The target is the very short patch repair endonuclease of Gammaproteobacteria.

Target sequence: MADNHNSETRSRNMRAIKSSDTSIEKKVEKIIQGLGVSYRKQVADLPGKPDFVIDEYKAILFVHGCFWHGHKCYMFNPPATRREFWLKKIKYNINRDNAVINTLLDLDWKILIIWGCSLNGKYKLSDRDLSERIEEWLCEDYLCVEIDYKGIHQVYF

Starting minibinder sequence: MSEEGKKLYEEYKAMTDEQLDEAGSALFDAYKEDPRDPEVKFKPFVYEIALHDKKEEKKAAAQ

Predicted starting complex, target first:
């Protein structure tokens, strides 16, 4: 009886974890699949624990929320109360992200940051646009790029 | 957005500013602890959409 209750609770938690794949991550995964490349997801053994790794291209993809990682676009809306508090937390994330990116670049990884505003919201890119921009990055010698609602941009450190 | 996402979105939309601060701080702490935690892979995207929509609603009400 206790085992049945614990098993059902554990099953619900496992199902919630799997179903917590955001529609955003599923969107990116579907695009990568459509490009026909092999990939790993939820990679824990690399700095920053990347969302996707495409080993064939030595390529890493991060899927970032704009508010949380400090992308200054229309989706960047810190709460009105305690604005300094939130800006400090976001600056911490930005600094952590930059350190992770620099470490991965030093290890010869190429990096793509896909911002939430390109994946969801009023000005999101179409799946076709995202696919073309990701393929462009994979095929070019761009070491660090980002995709936001305006398209693809090189990132210089 | 999934059914789980829609439910969470409505929860965030119903929160006070103080409750949103608490929820956001908890998400920040979870990300800091483990970026692969399912909570930080899903909830932050819903949270920022709700924040944006609440801001837009406030702007519309002030007009």
């Amino acid at each position: 009886m206790a085992d049945n209750h614990n098993s059902e609770t554990r099953s619900r938690n496992m199902r919630a974890i799997k179903s917590s794949d955001t529609s955003i991550e599923k969107k990116v995964e579907k695009i990568i699949q459509g490009l026909g490349v092999s990939y790993r997801k939820q990679v824990a053994d690399l700095p920053g624990k990347p969302d996707f790794v495409i080993d064939e291209y030595k390529a890493i993809l991060f899927v970032h929320g704009c508010f949380w990682h400090g992308h200054k676009c229309y989706m960047f809306n810190p709460p009105a109360t305690r604005r300094e508090f939130w800006l400090k937390k976001i600056k911490y994330n930005i600094n952590r992200d930059n350190a992770v990116i620099n470490t991965l670049l030093d290890l010869d990884w190429k990096i793509l940051i896909i911002w939430g505003c390109s994946l969801n919201g009023k000005y999101k890119l179409s799946d076709r646009d995202l696919s073309e921009r990701i393929e462009e990055w994979l095929c070019e010698d761009y070491l660090c790029v980002e995709i936001d609602y305006k398209g693809i941009h090189q990132v210089y450190f | 957005m999934s059914e789980e996402g829609k439910k969470l979105y409505e929860e965030y939309k119903a929160m006070t500013d103080e409750q949103l601060d608490e929820a956001g701080s908890a998400l920040f702490d979870a990300y800091k602890e483990d970026p692969r935690d399912p909570e930080v892979k899903f909830k932050p995207f819903v949270y920022e959409i709700a924040l944006h929509d609440k801001k837009e609603e406030k702007k519309a009400a002030a007009q």

All structures and binding outcomes described here are computed, and none has been measured experimentally.

The first mutant introduces L27R, F28Y, Y47H and E48K into the starting design, the initial template, and is a far poorer predicted binder. In the template, Leu27, Phe28 and Tyr47 lie against target Trp68, while Glu48 hydrogen-bonds to the target backbone at Cys66 and Phe67. The mutant cannot be placed reliably. Added positive charge probably suits neither site, although the mutations cannot be judged separately.

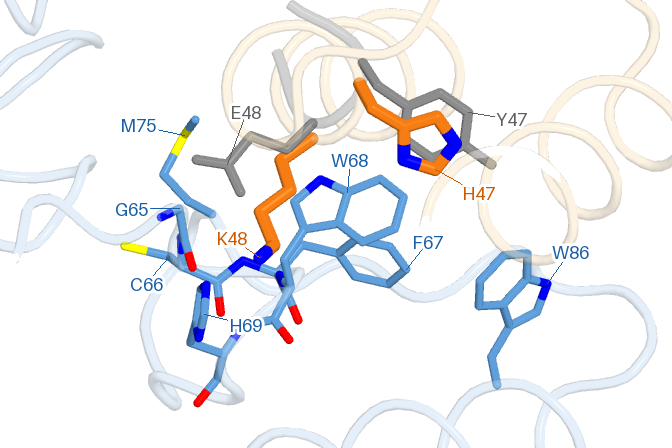
E48K and Y47H, overlaid on the earlier pose, with old side chains gray, new ones orange and target residues, including Phe67 and Trp68, blue. The close-ups each come from a single predicted structure, whose polar contacts are dashed; some don't hold up in repeat predictions, and the text doesn't count them.

With R36N and P44L, computed binding goes down sharply. The template's Arg36 touches target Lys49, and its Pro44 rests on target Trp68, to which it also makes a backbone hydrogen bond. No dependable complex emerges for the mutant. Leucine may be too bulky so close to the tryptophan, but the loop mutation could also contribute.

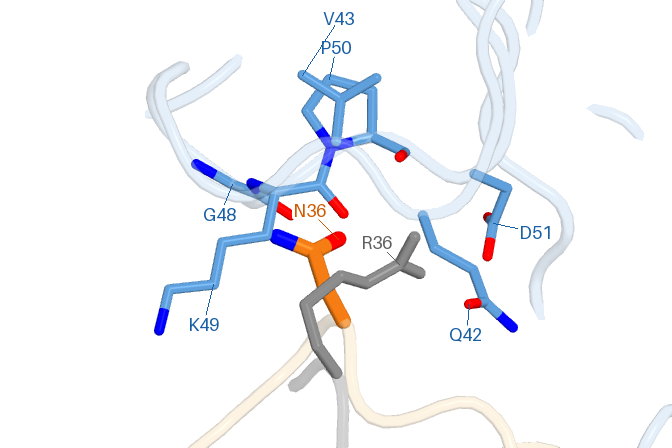
R36N, overlaid on the earlier pose, near target Gln42, Lys49 and Asp51.

The combination of E4M, K32Q, K41E and E48D comes out behind in the prediction. Its binding geometry is uncertain, leaving only the old contacts as a guide. Binder Glu4 has no lasting partner, Lys32 leans on target Tyr92, and Lys41 forms a salt bridge with target Asp51. Reversing that lysine's charge could cause repulsion, and shortening binder Glu48 could leave the target backbone out of reach.

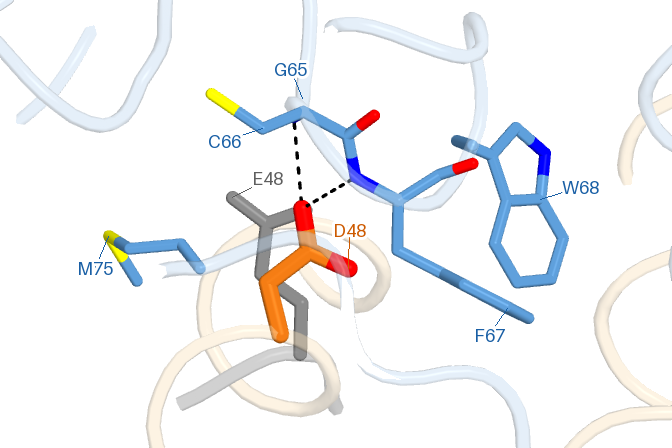
E48D beside target Gly65, Cys66 and Phe67.

E48F alone makes the modelled interaction much weaker. The carboxylate of binder Glu48 is well suited to accepting hydrogen bonds from the backbone of target Cys66 and Phe67. A phenyl ring cannot do this, and the mutant finds no convincing placement, which suggests that these bonds anchor the binder.

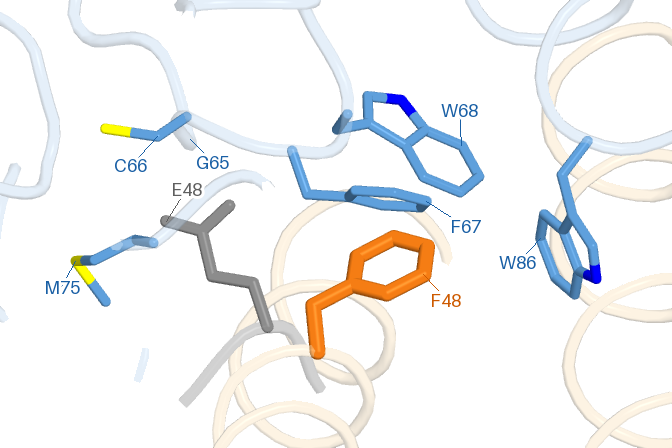
E48F beside target Cys66, Phe67 and Trp68.

Pairing K32L with R36Q gives a better predicted binder, which becomes the template. Binder Leu32 keeps the lysine's contact with target Tyr92. Binder Gln36 still touches target Lys49, but now also hydrogen-bonds to its backbone and reaches target Gln42, while binder Tyr31 loses contact with target Asn93. Replacing a positive charge beside a lysine with a neutral amide plausibly helps, though either mutation could account for the gain.

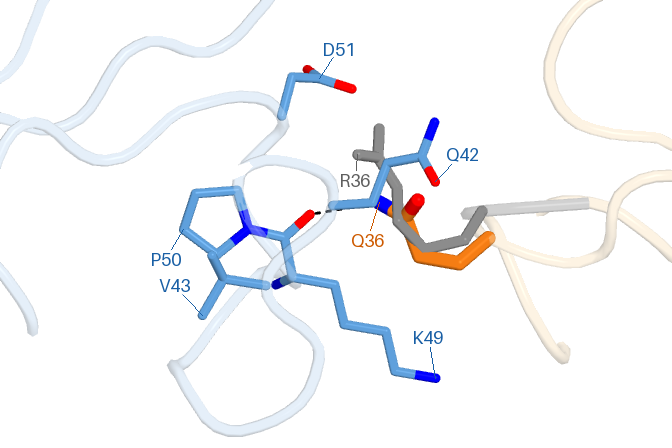
R36Q with target Gln42, Lys49 and Asp51.

The predicted effect of K55H is positive, and the mutation is carried forward. In the template, Lys55 hydrogen-bonds to the backbone of target Asn77 and Pro78 but sits near the like charge of target Arg83. Histidine keeps only the packing against Asn77, and binder Glu48 loses its packing against target Phe67. Since contacts are lost, relief of charge repulsion by the largely neutral histidine is the likelier explanation.

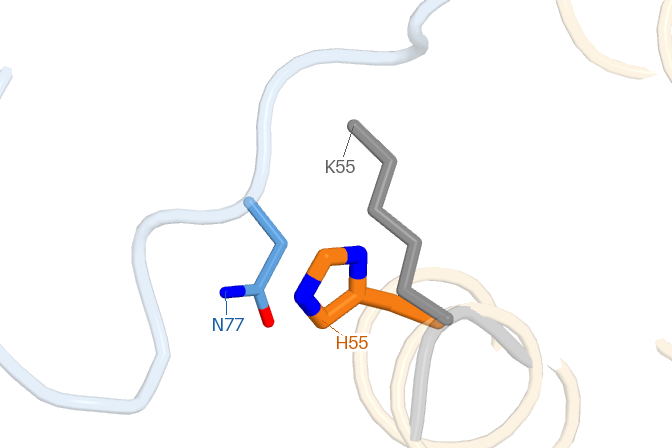
K55H beside target Asn77, with the old binder overlaid on the new pose.

Under F45E, computed binding goes down, so the template stands. Binder Phe45 lies against target Ile24, Val63, His64, Gly65 and Gly116. Glutamate turns toward target Thr22 and Ser23, hydrogen-bonding to Ser23, Asn120 and the backbone of Ser23 and Ile24. Binder Tyr47 and Ile49 also lose contact with target Phe67 and Asn120, respectively. In this setting, the new polar bonds apparently do not repay the lost packing.

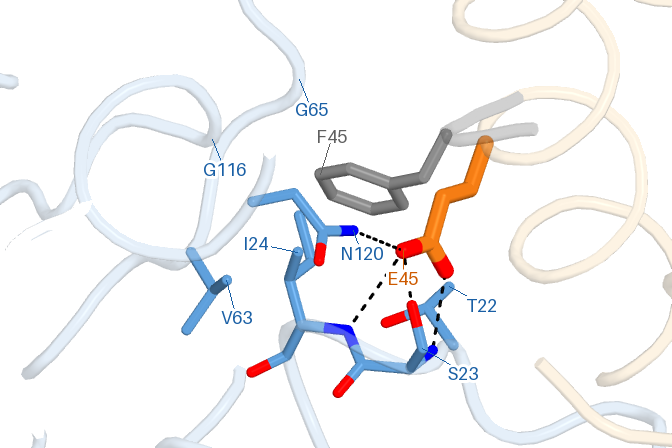
F45E among target Ser23, Ile24, Val63 and Asn120.

A mutant bearing F28A and H52G falls far behind in the prediction. The template's Phe28 fits against target Trp68, Lys89 and Asn93, and its His52 engages target Tyr74, Met75 and Asn77. With both side chains cut back, no reliable binding mode is found. Lost contact surface is a likely cause, and glycine may also loosen the binder's third helix.

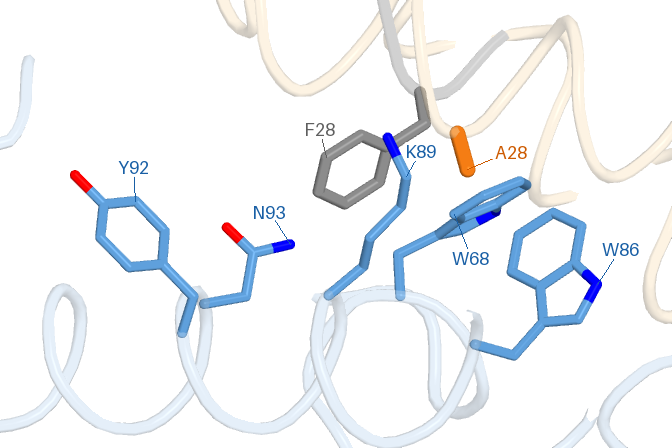
F28A near target Trp68, Lys89 and Asn93.

When P35Y, P44A and F45E are combined, the modelled interaction gets stronger, and all three enter the template. Whereas binder Pro35 only grazes target Lys49, Tyr35 hydrogen-bonds to the backbone of target Gly48 and Lys49. Binder Ala44 preserves the proline's contacts with target Trp68. Binder Glu45 again bonds to target Ser23 and Ile24, at the start of a helix, where exposed backbone amides suit a carboxylate. Because F45E alone is unfavorable, the gain appears to depend on P35Y, P44A or both.

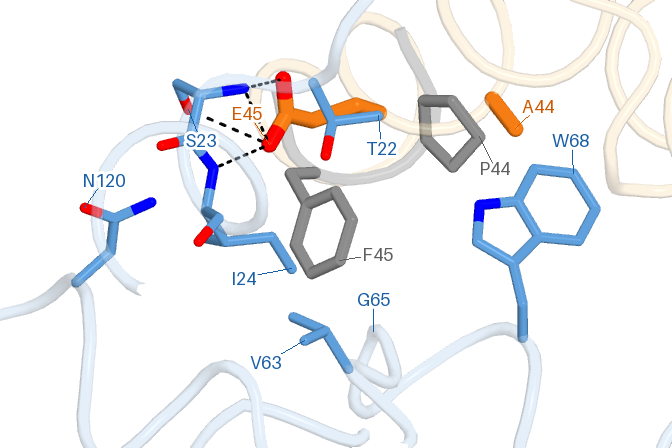
F45E and P44A with target Ser23, Ile24 and Trp68.

A44W has a strongly negative predicted effect. The new tryptophan still touches target Trp68, but the backbone hydrogen bond made by binder Ala44 disappears. Binder Ser25 also loses target Phe85, and binder Phe28 loses target Trp86 and Ile90. The large ring seems to wedge the surfaces apart, disturbing the binder's neighboring helix.

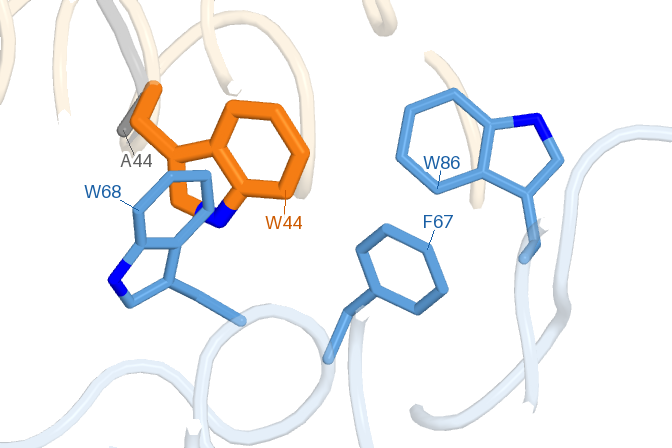
A44W near target Phe67, Trp68 and Trp86, with the old binder overlaid on the new pose.

Together, L32K, A44S, E45F and H52G yield a poorer predicted binder. Binder Ser44 retains alanine's contacts, but Lys32 keeps only target Tyr92, giving up Asn93 and a backbone hydrogen bond to Arg96. Binder Phe45 touches target Ile24 without the glutamate's hydrogen bonds, and Gly52 leaves target Tyr74 and Met75. Any of these losses could contribute.

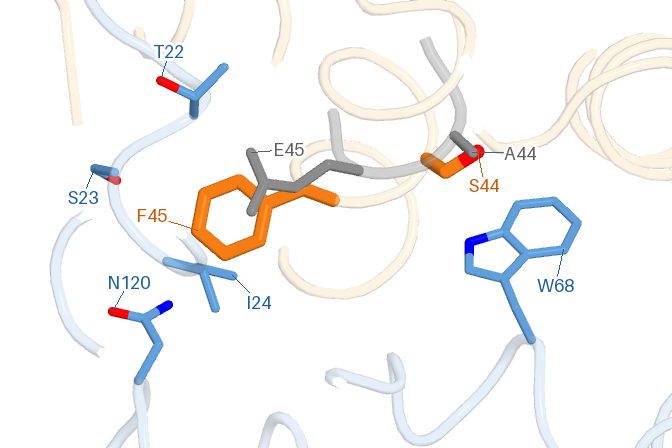
E45F and A44S with target Ser23, Ile24 and Trp68.

For L32F, Q36N, E45Y and H55E, computed binding goes down steeply. Binder Phe32 shifts from target Tyr92 toward Trp68 and His69, and the shorter Asn36 loses glutamine's hydrogen bonds to target Lys49 and Asp51. Binder Tyr45 bonds to target Ser23 and Asn120 but no longer to the backbone, while Glu55 touches target Asn77 without the hydrogen bond that histidine makes in this template. The cost may be spread over several sites.

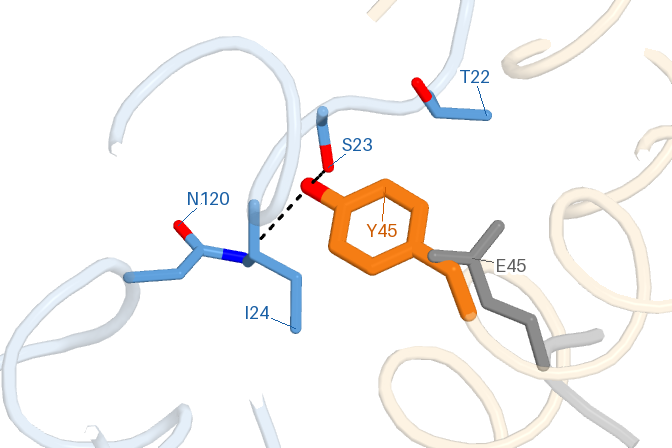
E45Y beside target Ser23, Ile24 and Asn120.

The mutant with L20F, S25A, F28M and K58R comes out ahead in the prediction and becomes the template. Binder Ala25 meets target Phe85 as serine does, and Met28 keeps target Trp68, Trp86 and Lys89 while releasing Ile90 and Asn93. Binder position 20 has no stable target contact before or after, and Arg58 merely brushes target Ala80. The contacts do not explain the gain, although alanine's preference for helices or methionine's flexibility might contribute.

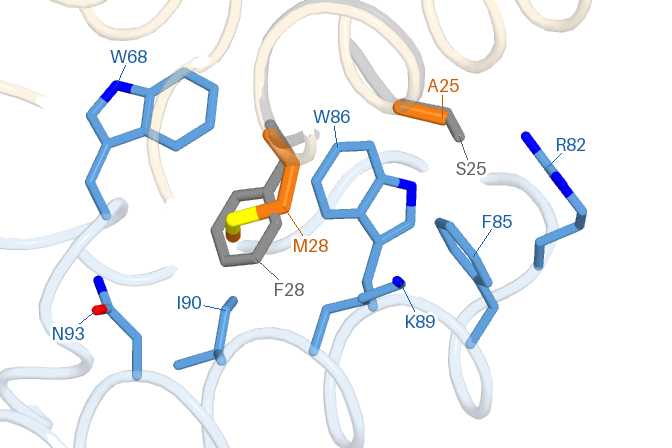
F28M and S25A against target Trp68, Phe85, Trp86 and Lys89.

Introducing L32F, Q36D, E45D and E48M makes the modelled interaction far weaker. Binder Met48 stays against target Cys66 and Phe67 but lacks glutamate's hydrogen bonds to their backbone, a probable cause given the result for E48F. In addition, binder Asp36 loses the bonds to target Lys49 and Asp51, Asp45 loses those to target Ser23, and Phe32 again moves toward target Trp68. The salt bridge from binder Asp34 to target Lys49 also breaks.

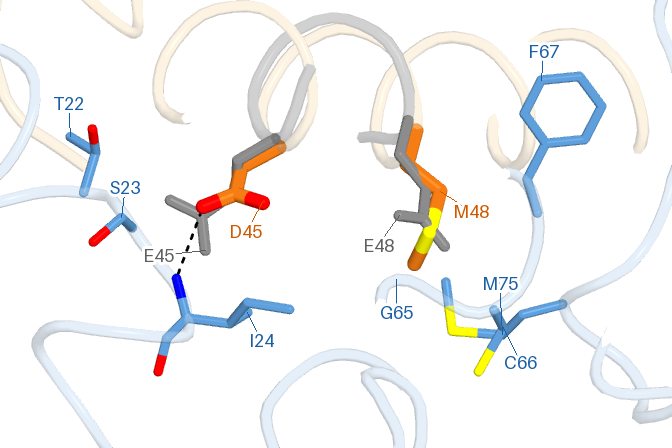
E48M and E45D with target Ser23, Ile24, Cys66 and Phe67.

E22W leaves computed binding about the same and is not retained. Binder Glu22 scarcely reaches target Arg82, whereas tryptophan lies against it, and elsewhere binder Tyr35 loses its packing against target Gly48. The changes may cancel, or this peripheral contact may be worth little.

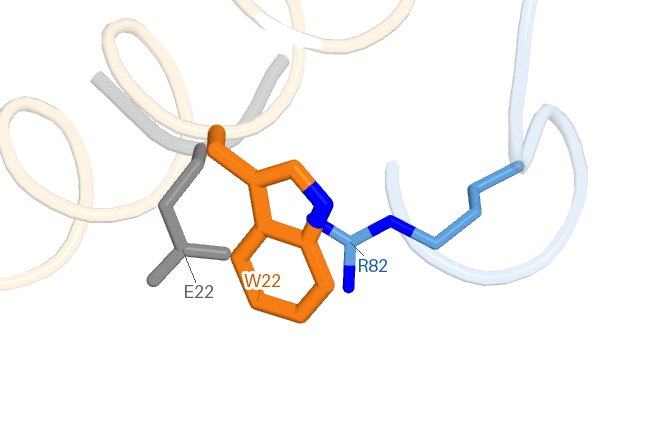
E22W beside target Arg82.

With K7R and D21P, the prediction is essentially unchanged, and the template is kept. Binder position 7 makes no lasting target contact with either side chain. Binder Asp21 hydrogen-bonds to target Thr81 and Trp86 and forms a salt bridge with Arg82, all of which proline trades for contact with target Pro79. These polar bonds may bring little net benefit, perhaps because water competes for them.

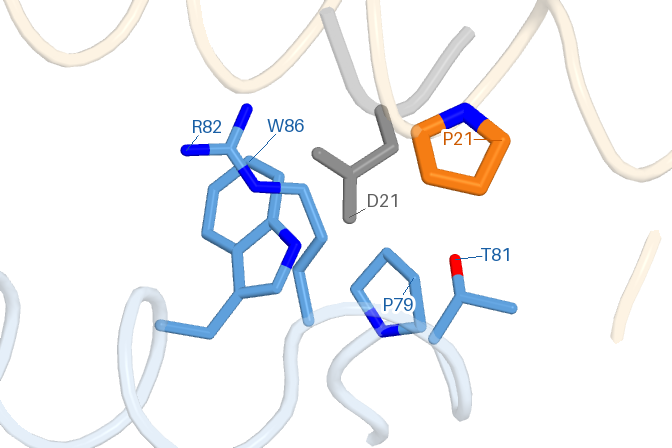
D21P near target Pro79, Thr81, Arg82 and Trp86.

The predicted effect of D21Q, A44V and H52D is negative. Binder Gln21 keeps hydrogen bonds to target Thr81 and Trp86 but loses the salt bridge, and Val44 preserves the contacts with target Trp68. Binder Asp52 only skims target Met75, where histidine rests against both Tyr74 and Met75. As the salt bridge seems dispensable, that lost packing or valine's branched bulk is the more plausible cause.

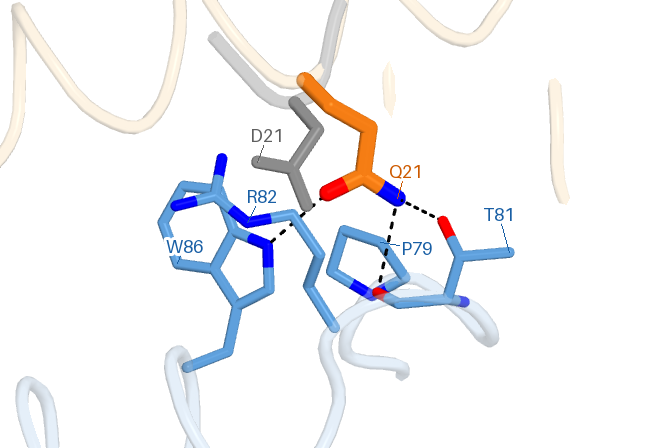
D21Q with target Pro79, Thr81, Arg82 and Trp86.

Combining K7R, Y35W, K41E and E48K produces a much poorer predicted binder. No trustworthy complex is obtained. E48K removes the carboxylate that binds the target backbone, Y35W replaces the tyrosine bonded to target Gly48 and Lys49, and K41E reverses a charge that in this template pairs with target Glu25. Losing binder Glu48 might suffice, but its share is not isolated here.

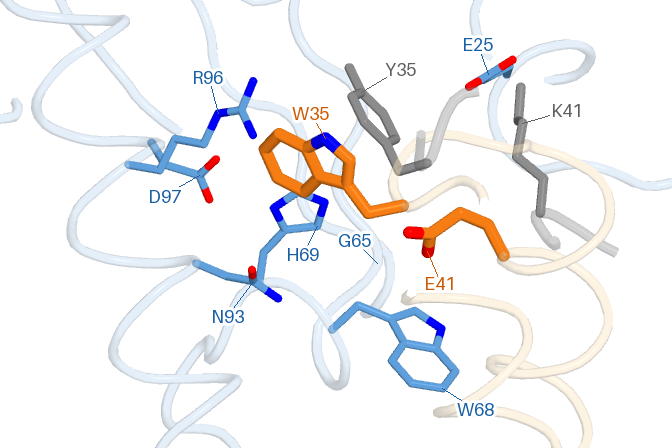
Y35W and K41E with target Glu25, Trp68, His69 and Arg96.

The best design overall carries L20F, S25A, F28M, K32L, P35Y, R36Q, P44A, F45E, K55H and K58R. It is a far better predicted binder than the starting design, and its interface is modelled with confidence.

Final sequence: MSEEGKKLYEEYKAMTDEQFDEAGAALMDAYLEDYQDPEVKFKAEVYEIALHDKHEERKAAAQ

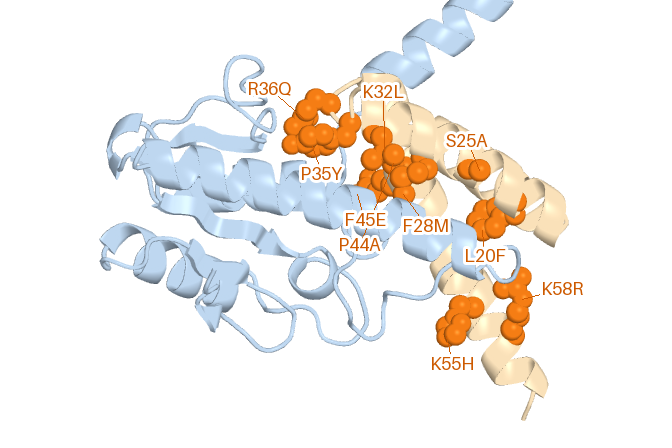
The final complex, with the target pale blue, the binder pale orange and side chains that differ from the start shown as orange spheres.

The predictions favor a binder that surrounds target Trp68 with nonpolar surface and hydrogen-bonds to exposed target backbone. The clearest preference is for glutamate at binder position 48, facing target Cys66 and Phe67, since every mutant that replaces it falls behind. Binder position 44 should be small, as in alanine or proline, with Leu27, Met28, Tyr31 and Tyr47 completing the packing around the target's tryptophan. Binder Leu32 suits target Tyr92, and binder His52 covers target Tyr74 and Met75.

In the binder loop, the favored design uses Tyr35 and Gln36 to reach the backbone around target Lys49, and it keeps Lys41 opposite an acidic target residue, although this evidence comes from combined mutations. Binder Glu45 bonds to target Ser23 and Ile24, but comes out ahead only alongside P35Y and P44A. Histidine is preferred to lysine at binder position 55, near target Asn77 and Arg83, while positions 21 and 22 appear tolerant. The predictions argue against bulk at binder position 44 and, less directly, against phenylalanine at 32, charge reversal at 41, truncation at 28 or 52, and shorter polar side chains at 36, 45 or 48.